The target was a Panacea domain-containing protein from Bacillales.

Target sequence: MIMVDNWKGGFYMLSVYTIAKYFLARSVPDSEQAITPLKLQKLVYYAQAWHYTLFNKQLFDEEIEAWVHGPVCPPLYNYYRNYGFEVIKKPRESKEIIKLIGSNKSTKALLEFVWDLYGRHTGKELEDLTHREDPWKKARKNTGDYEHSNNVITLESMKTYYKRSLKGVK

Starting nanobody, numbered sequentially along the chain: EVQLVESGGGLVQPGGSLRLSCAASGGTSSSTYTGWFRQAPGKEREFVAAIRTSSGSTAYADSVKGRFTISADNSKNTAYLQMNSLKPEDTAVYYCAKLSSEFSHDWGQGTLVTVSS

A model of the two together, with the target as the first chain:
Amino acid sequence: MIMVDNWKGGFYMLSVYTIAKYFLARSVPDSEQAITPLKLQKLVYYAQAWHYTLFNKQLFDEEIEAWVHGPVCPPLYNYYRNYGFEVIKKPRESKEIIKLIGSNKSTKALLEFVWDLYGRHTGKELEDLTHREDPWKKARKNTGDYEHSNNVITLESMKTYYKRSLKGVK
Amino acid sequence: EVQLVESGGGLVQPGGSLRLSCAASGGTSSSTYTGWFRQAPGKEREFVAAIRTSSGSTAYADSVKGRFTISADNSKNTAYLQMNSLKPEDTAVYYCAKLSSEFSHDWGQGTLVTVSS
Repeated sequence: MIMVDNWKGGFYMLSVYTIAKYFLARSVPDSEQAITPLKLQKLVYYAQAWHYTLFNKQLFDEEIEAWVHGPVCPPLYNYYRNYGFEVIKKPRESKEIIKLIGSNKSTKALLEFVWDLYGRHTGKELEDLTHREDPWKKARKNTGDYEHSNNVITLESMKTYYKRSLKGVK
Repeated sequence: EVQLVESGGGLVQPGGSLRLSCAASGGTSSSTYTGWFRQAPGKEREFVAAIRTSSGSTAYADSVKGRFTISADNSKNTAYLQMNSLKPEDTAVYYCAKLSSEFSHDWGQGTLVTVSS
């Protein structure tokens, strides 16, 4: 991609890497707000899930798969693979990413919402949460508990489930 | 235990305006977000707008962007939804919510907005 163009009216689609770097830019490595690769995957998953649920539009094009340890975006997994279980450093382009996201008010507000809800939880806590939620569970239908799966967690499955909290049902 | 009371609904002609209010009382709420949702007859409740009270950040559904404005007066624990250029498809019961961590939300009882000629 040679040019990034941030259209009025939301014609440009952000990449999952831009969304991930936003969360990393917000992270505080020596705190509960530190981000490991596992946590990053869950934050990105929740960003897509809530964006689609609230706005009926996906935040990014990359698909989310139902892996053993919860929802995963495979290209993003490969990008941060070398960190293993370690905390990921803030991006060098953190200021640029924050500015880019800030130019789109609805995107910024959505990502702040996701960060406020999930940003203080560990990757393991978020993994456990996704294991109790229908989008991951239904995508794992007919898959063994420890069996690898490339099954896609669909946007409609996300919307169907997360709309329940919007109806006041707990 | 926050109690939310919506007001300002009513009957209005297409192209008209209404201002909805959401007053919070009855508890300590440091809730980060106040949102408006609506439910038309036979339809599911849908997102309209939200404001992050600490920063003033706002988000809008595409269907209302440019026509509706959400705001907050933290000194009164009140959020407002200014609705301009109203259309018949805006007809719905409007609910406000305090959106908090841990997926627990506080809801009002709703206020009816009818847009009809």

Every structure and effect described here is a computational prediction, untested by experiment.

## Mutant 1: F103V

Predicted binding to the target was about unchanged after F103V. In the nanobody's CDR3 loop, Phe103 had only grazed target Tyr118, and valine made similarly faint contact with target Tyr161 and Ser165. Elsewhere, binder Arg45 gained a hydrogen bond to the backbone of target Lys167. The ring seemed to contribute little in this setting. The starting sequence remained the template, the best design so far and the basis for the next mutant.

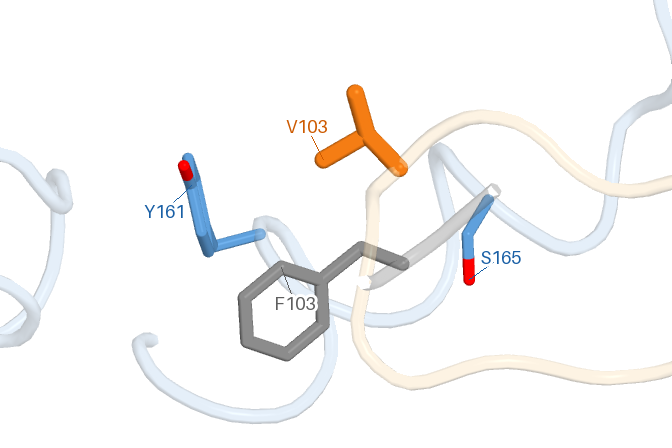
F103V near target Tyr161 and Ser165, with the old binder laid onto the new pose, the old side chain gray, the new one orange and target residues blue. Here and below, any dashes link polar atoms that lie close in one sampled model; only those that persist from model to model count as bonds in the text.

## Mutant 2: Y33A

The modelled grip on the target loosened with Y33A. Tyr33, in CDR1, had rested against target Phe113 and Asp116, hydrogen bonding to Asp116 and to the backbone of Glu112 and Phe113. Alanine offered neither a ring nor a hydroxyl, which probably explained why the mutant could not be placed reliably on the target.

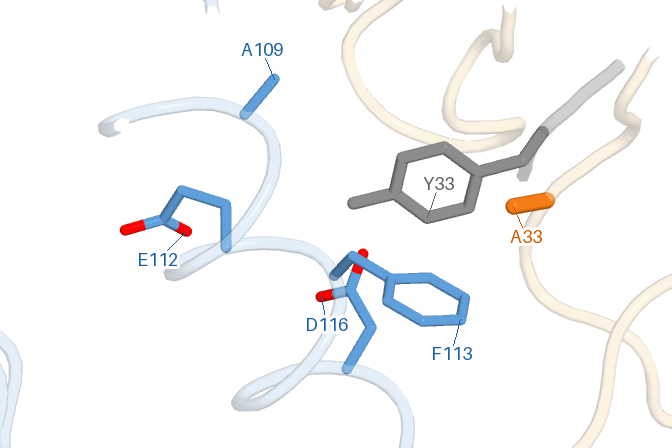
Y33A beside target Ala109, Glu112, Phe113 and Asp116.

## Mutant 3: S57R

S57R left the template as the better predicted binder by far. Ser57, in CDR2, had hydrogen bonded to target Lys108 and Glu112. With arginine there, no dependable binding arrangement emerged. The long, positive side chain may have been crowded, or repelled by the lysine.

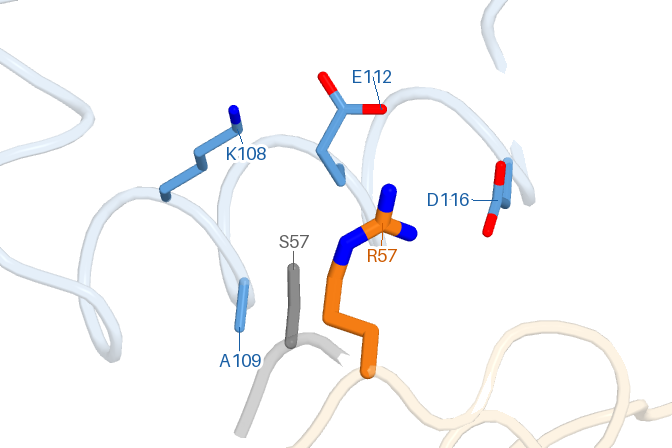
S57R with target Lys108, Ala109, Glu112 and Asp116.

## Mutant 4: S100T

Carrying S100T, the nanobody was expected to bind far more weakly than the template. Ser100, in CDR3, had just brushed target Leu117, and the mutant's position on the target was uncertain. Losing so faint a contact would hardly explain the drop. Threonine branches right beside the backbone, so its extra methyl group may have disturbed the loop's shape.

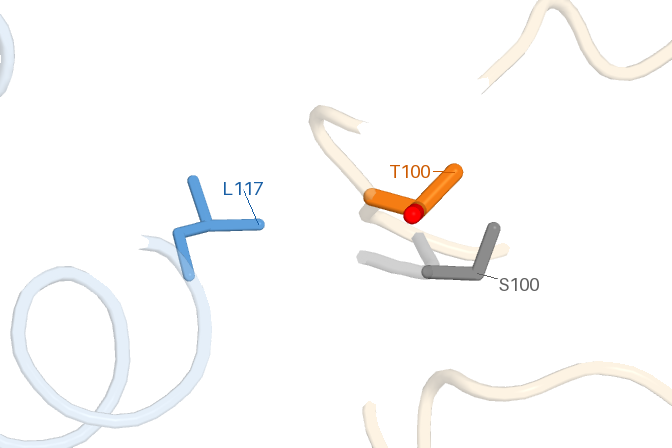
S100T near target Leu117, with the mutant laid onto the earlier design's pose.

## Mutant 5: S57Y

In the model, S57Y made the binder much less sticky toward the target. Serine's hydrogen bonds to target Lys108 and Glu112 again gave way to an unreliable complex. Since neutral tyrosine fared badly just as arginine had, bulk looked a likelier shared cause than charge.

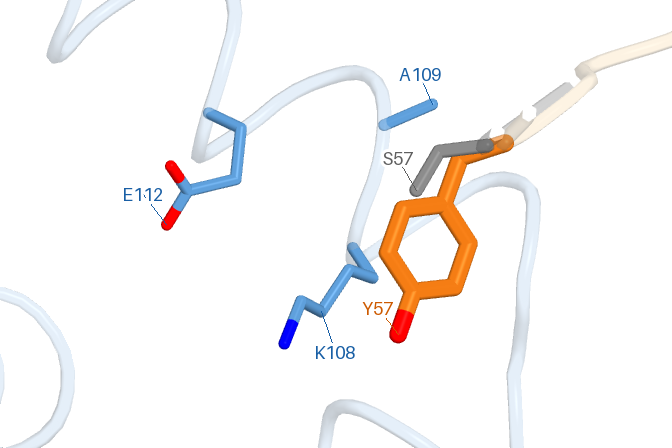
S57Y beside target Lys108, Ala109 and Glu112.

## Mutant 6: S55I

Set against the template, the S55I mutant was a far weaker predicted binder. Ser55, in CDR2, had made only glancing contact with target Glu112, and the isoleucine version found no convincing fit. A greasy, branched side chain may have suited this spot near an acid poorly, though the contacts did not settle the cause.

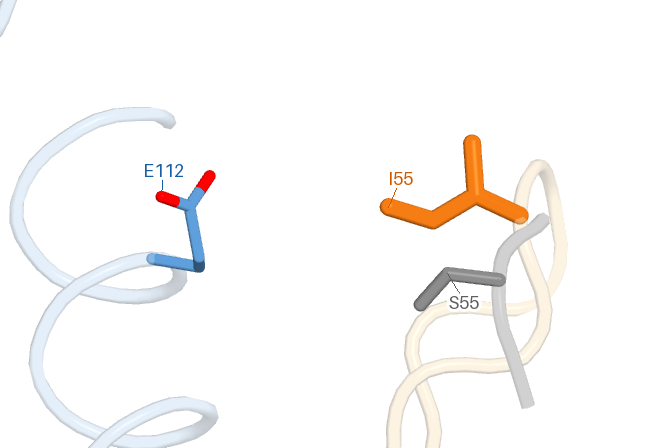
S55I next to target Glu112.

## Mutant 7: L99F

Computed binding after L99F stayed about the same. Leu99, in CDR3, had lightly touched target Phe113, and phenylalanine did no more. Putting two aromatic residues near each other produced no close packing, and the template kept its leucine.

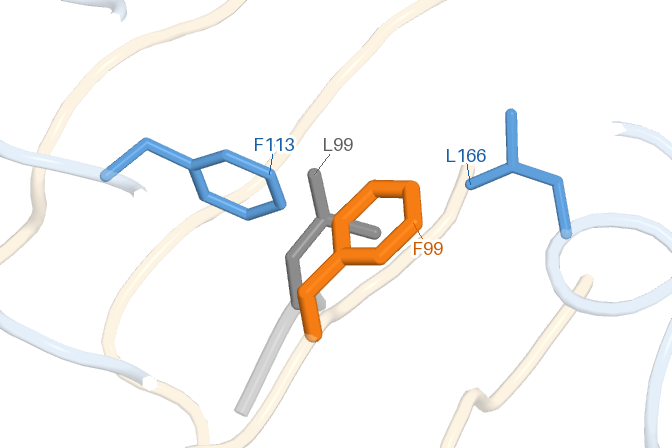
L99F with target Phe113 and Leu166.

## Mutant 8: S100A

The predicted grip tightened with S100A. Alanine, like serine, only skimmed target Leu117, but farther along CDR3, Phe103 now settled against target Tyr161. Taken with the threonine result, this suggested that a very small side chain at position 100 helped indirectly, by letting the loop sit differently. S100A became part of the template.

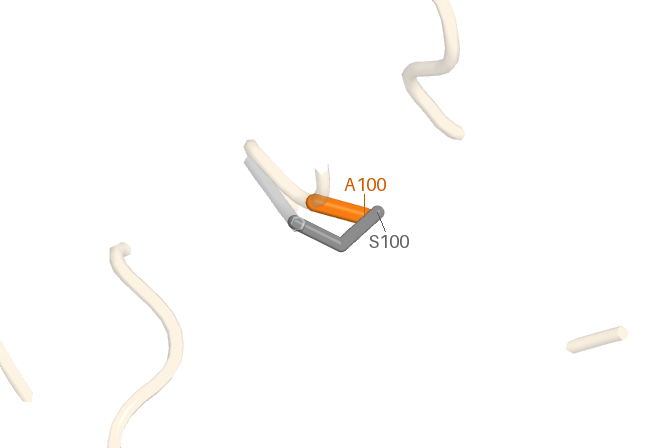
S100A, with no target residue close enough to be drawn.

## Mutant 9: F103V with Ala100 in place

This time F103V left the template far ahead in predicted binding. In the Ala100 template, binder Phe103 lay against target Tyr161, Tyr162, Arg164 and Ser165, whereas the valine mutant gave no trustworthy complex. A replacement that had once been harmless was now costly, presumably because the ring had acquired a packing role that valine was too short to fill.

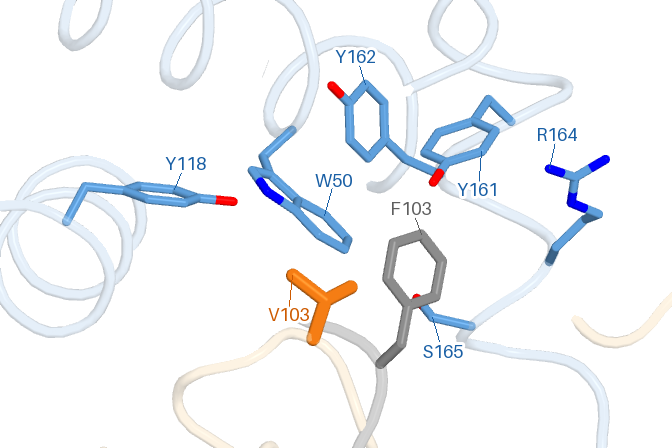
F103V among target Trp50, Tyr118, Tyr161, Tyr162, Arg164 and Ser165.

## Mutant 10: H105F

With H105F, the nanobody was expected to bind more strongly than the template. His105, in CDR3, had leaned on target Ser165, while phenylalanine lay against target Leu166, a natural partner for a nonpolar ring.

Other contacts shifted too. Binder Phe37 picked up target Leu54, and binder Phe103 traded target Tyr161 for Tyr118. Binder Glu102 left target Trp50 and the like-charged Glu133, and gained a hydrogen bond to target His121. Better hydrophobic packing and relief of repulsion may both have contributed. H105F joined S100A in the template.

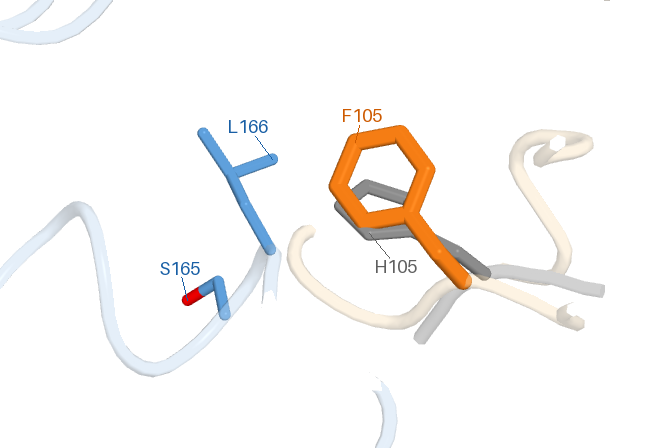
H105F beside target Ser165 and Leu166.

## Mutant 11: E102R

E102R made the modelled binder neither noticeably more nor less sticky. Glu102, in CDR3, had formed a salt bridge with target Arg120 and a hydrogen bond with target His121. Arginine lost the bridge, kept a hydrogen bond to His121 and lay along target Leu117 and Tyr118. The new packing apparently offset the lost charge pair, and Glu102 stayed.

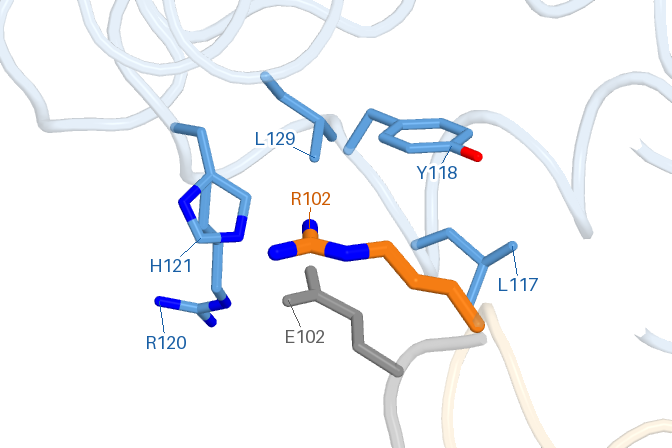
E102R with target Leu117, Tyr118, Arg120, His121 and Leu129.

## Mutant 12: A59V

Compared with the template, the A59V mutant was a weaker predicted binder. Ala59, in CDR2, had nestled against target Phe55 and Ser106. Valine kept both contacts and also reached target Ala109. Touching more of the target did not help, perhaps because the larger side chain strained an already snug fit.

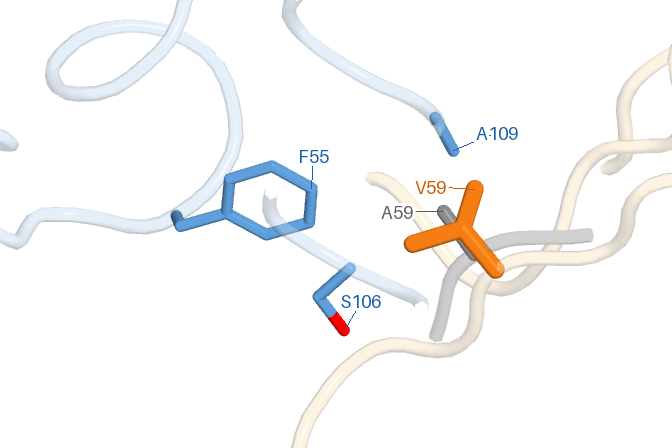
A59V against target Phe55, Ser106 and Ala109.

## Mutant 13: Y33A on the S100A/H105F template

Predicted binding after Y33A was sharply reduced. Binder Tyr33 had packed against target Phe113 and Asp116 and hydrogen bonded to the latter, while alanine held no consistent contact. Binder Arg52 gained a salt bridge and Ser55 a hydrogen bond, both with target Glu112, but Arg52 also came near the like-charged target Arg26. These shifts evidently could not make up for the missing tyrosine.

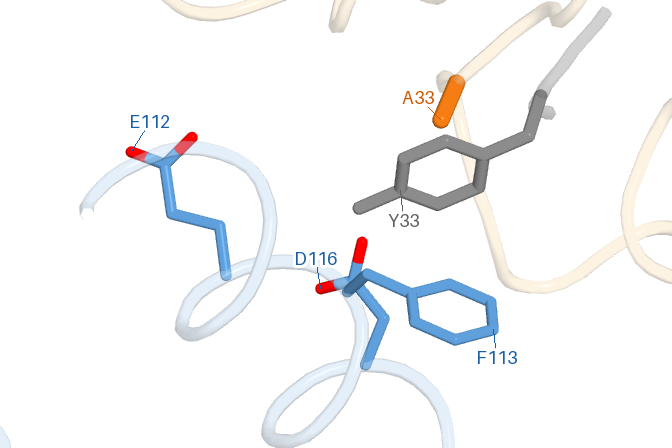
Y33A with target Glu112, Phe113 and Asp116.

## Mutant 14: Y33S

The computed grip loosened greatly with Y33S. Serine lost tyrosine's packing and hydrogen bond, and scarcely reached target Asp116. Binder Ser55 gained a hydrogen bond to target Glu112, and binder Leu99 closed in on target Phe113. A hydroxyl on so short a side chain seemed a poor substitute for one held out on a ring.

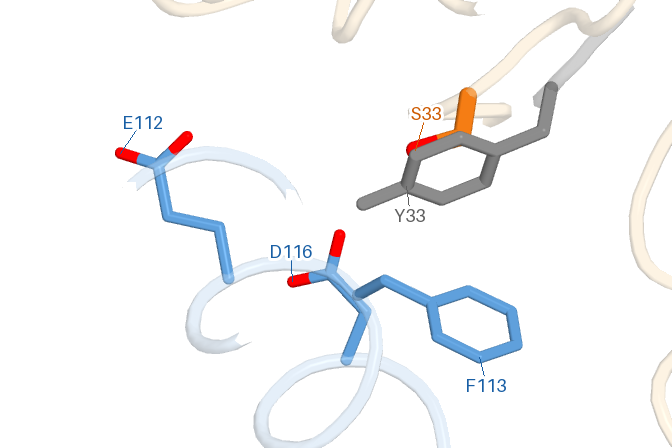
Y33S near target Glu112, Phe113 and Asp116.

## Mutant 15: Y33N

Against Y33N, the template remained the better predicted binder. Asparagine preserved the contact with target Phe113 and the hydrogen bond to Asp116, though not the packing against Asp116. Binder Ser55 again bonded to target Glu112. The loss was milder than with alanine or serine, suggesting that asparagine did part of tyrosine's job but lacked its broad surface.

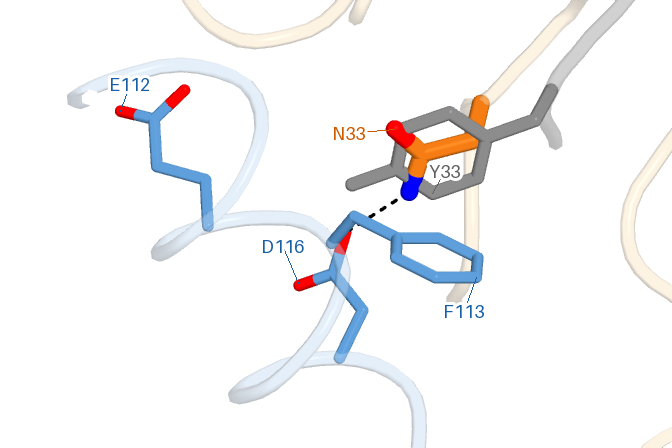
Y33N beside target Glu112, Phe113 and Asp116.

## Mutant 16: L99Y

Carrying L99Y, the nanobody was expected to bind more weakly than the template. Tyrosine turned leucine's light touch on target Leu117 into real packing, and binder Glu44 gained a salt bridge with target Lys167. However, binder Glu102 lost its hydrogen bond to target His121, and binder Trp107 came away from target Gly168. Making room for the tyrosine may have cost more than it returned.

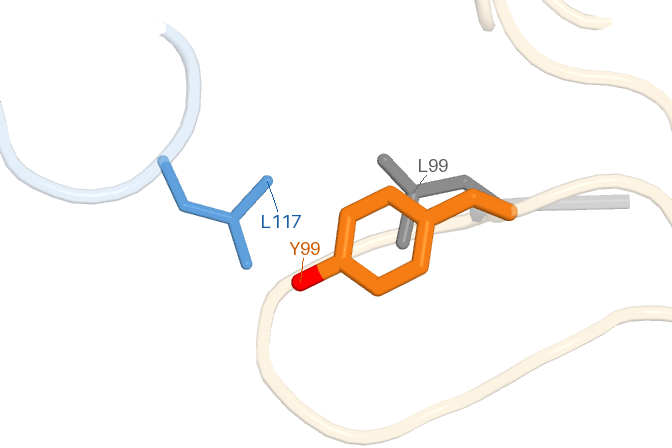
L99Y next to target Leu117.

## Mutant 17: Y33W

Y33W made the binder stickier toward the target in the model. Tryptophan retained tyrosine's packing against target Phe113 and Asp116, along with a hydrogen bond to Asp116, and spread onto Ala109 and Glu112. Its larger ring system likely helped by covering more of this target helix while still offering a hydrogen bond donor. Y33W was carried into the template.

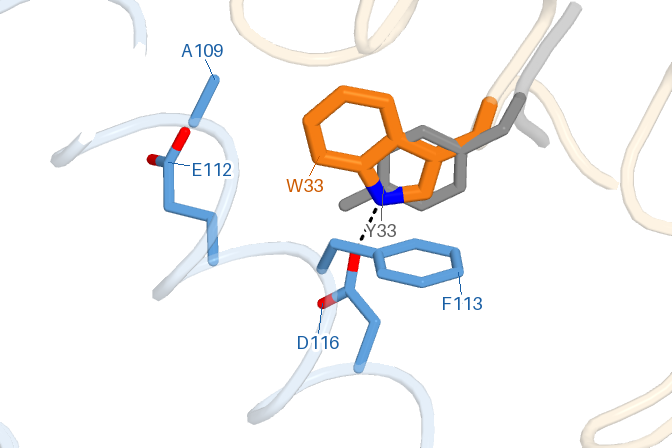
Y33W against target Ala109, Glu112, Phe113 and Asp116.

## Mutant 18: S57D

Set against that template, the S57D mutant was a roughly equivalent predicted binder. Aspartate exchanged serine's hydrogen bonds to target Lys108 and Glu112 for a salt bridge with Lys108, and kept the contact with Ala109. Meanwhile, binder Arg52 lost its packing against target Glu112 and approached the positive target Arg26. The compact acid was tolerated, but gains and losses seemed to cancel, so Ser57 stayed.

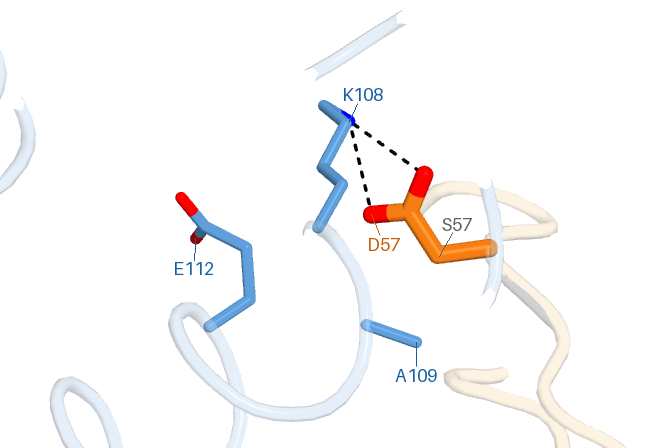
S57D with target Lys108, Ala109 and Glu112.

## What this target wants from a binder

The best design was Y33W/S100A/H105F, predicted to bind far better than the starting nanobody and modelled with a confident interface.

Final sequence: EVQLVESGGGLVQPGGSLRLSCAASGGTSSSTWTGWFRQAPGKEREFVAAIRTSSGSTAYADSVKGRFTISADNSKNTAYLQMNSLKPEDTAVYYCAKLASEFSFDWGQGTLVTVSS

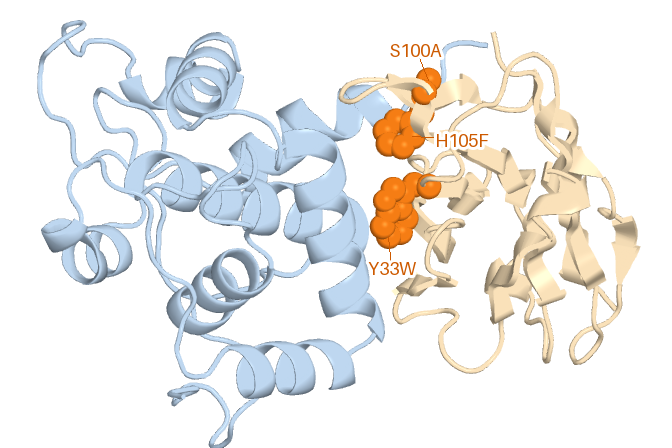
The whole final complex, with the target pale blue, the binder pale orange and the side chains changed by Y33W/S100A/H105F as orange spheres.

The predictions favored aromatic side chains laid against a largely helical site. Binder position 33 did best with tryptophan, a broad ring that covered the target helix from Ala109 to Asp116 and also supplied a hydrogen bond. Position 105 preferred phenylalanine to histidine, ending up against target Phe113, Ser165 and Leu166, while binder Phe103 met target Tyr118 and Leu129. Framework residues Phe37, Phe47 and Trp107, which were never varied, extended the packing across target Leu54, Phe55, Leu166 and Gly168.

Complementary charges accompanied that packing, with binder Glu44, Arg52, Asp62 and Asp106 paired to target Lys163, Asp116, Lys57 and Lys170, respectively, though their individual worth went untested. Binder position 102 accepted either glutamate or arginine, each hydrogen bonding to target His121.

Elsewhere in the binder, the predictions favored staying small: serine at 55, serine or aspartate at 57, and alanine at 59 and 100. They argued against bulkier residues at those sites, tyrosine at 99, shrinking residue 33, and removing the Phe103 ring once it had engaged the target.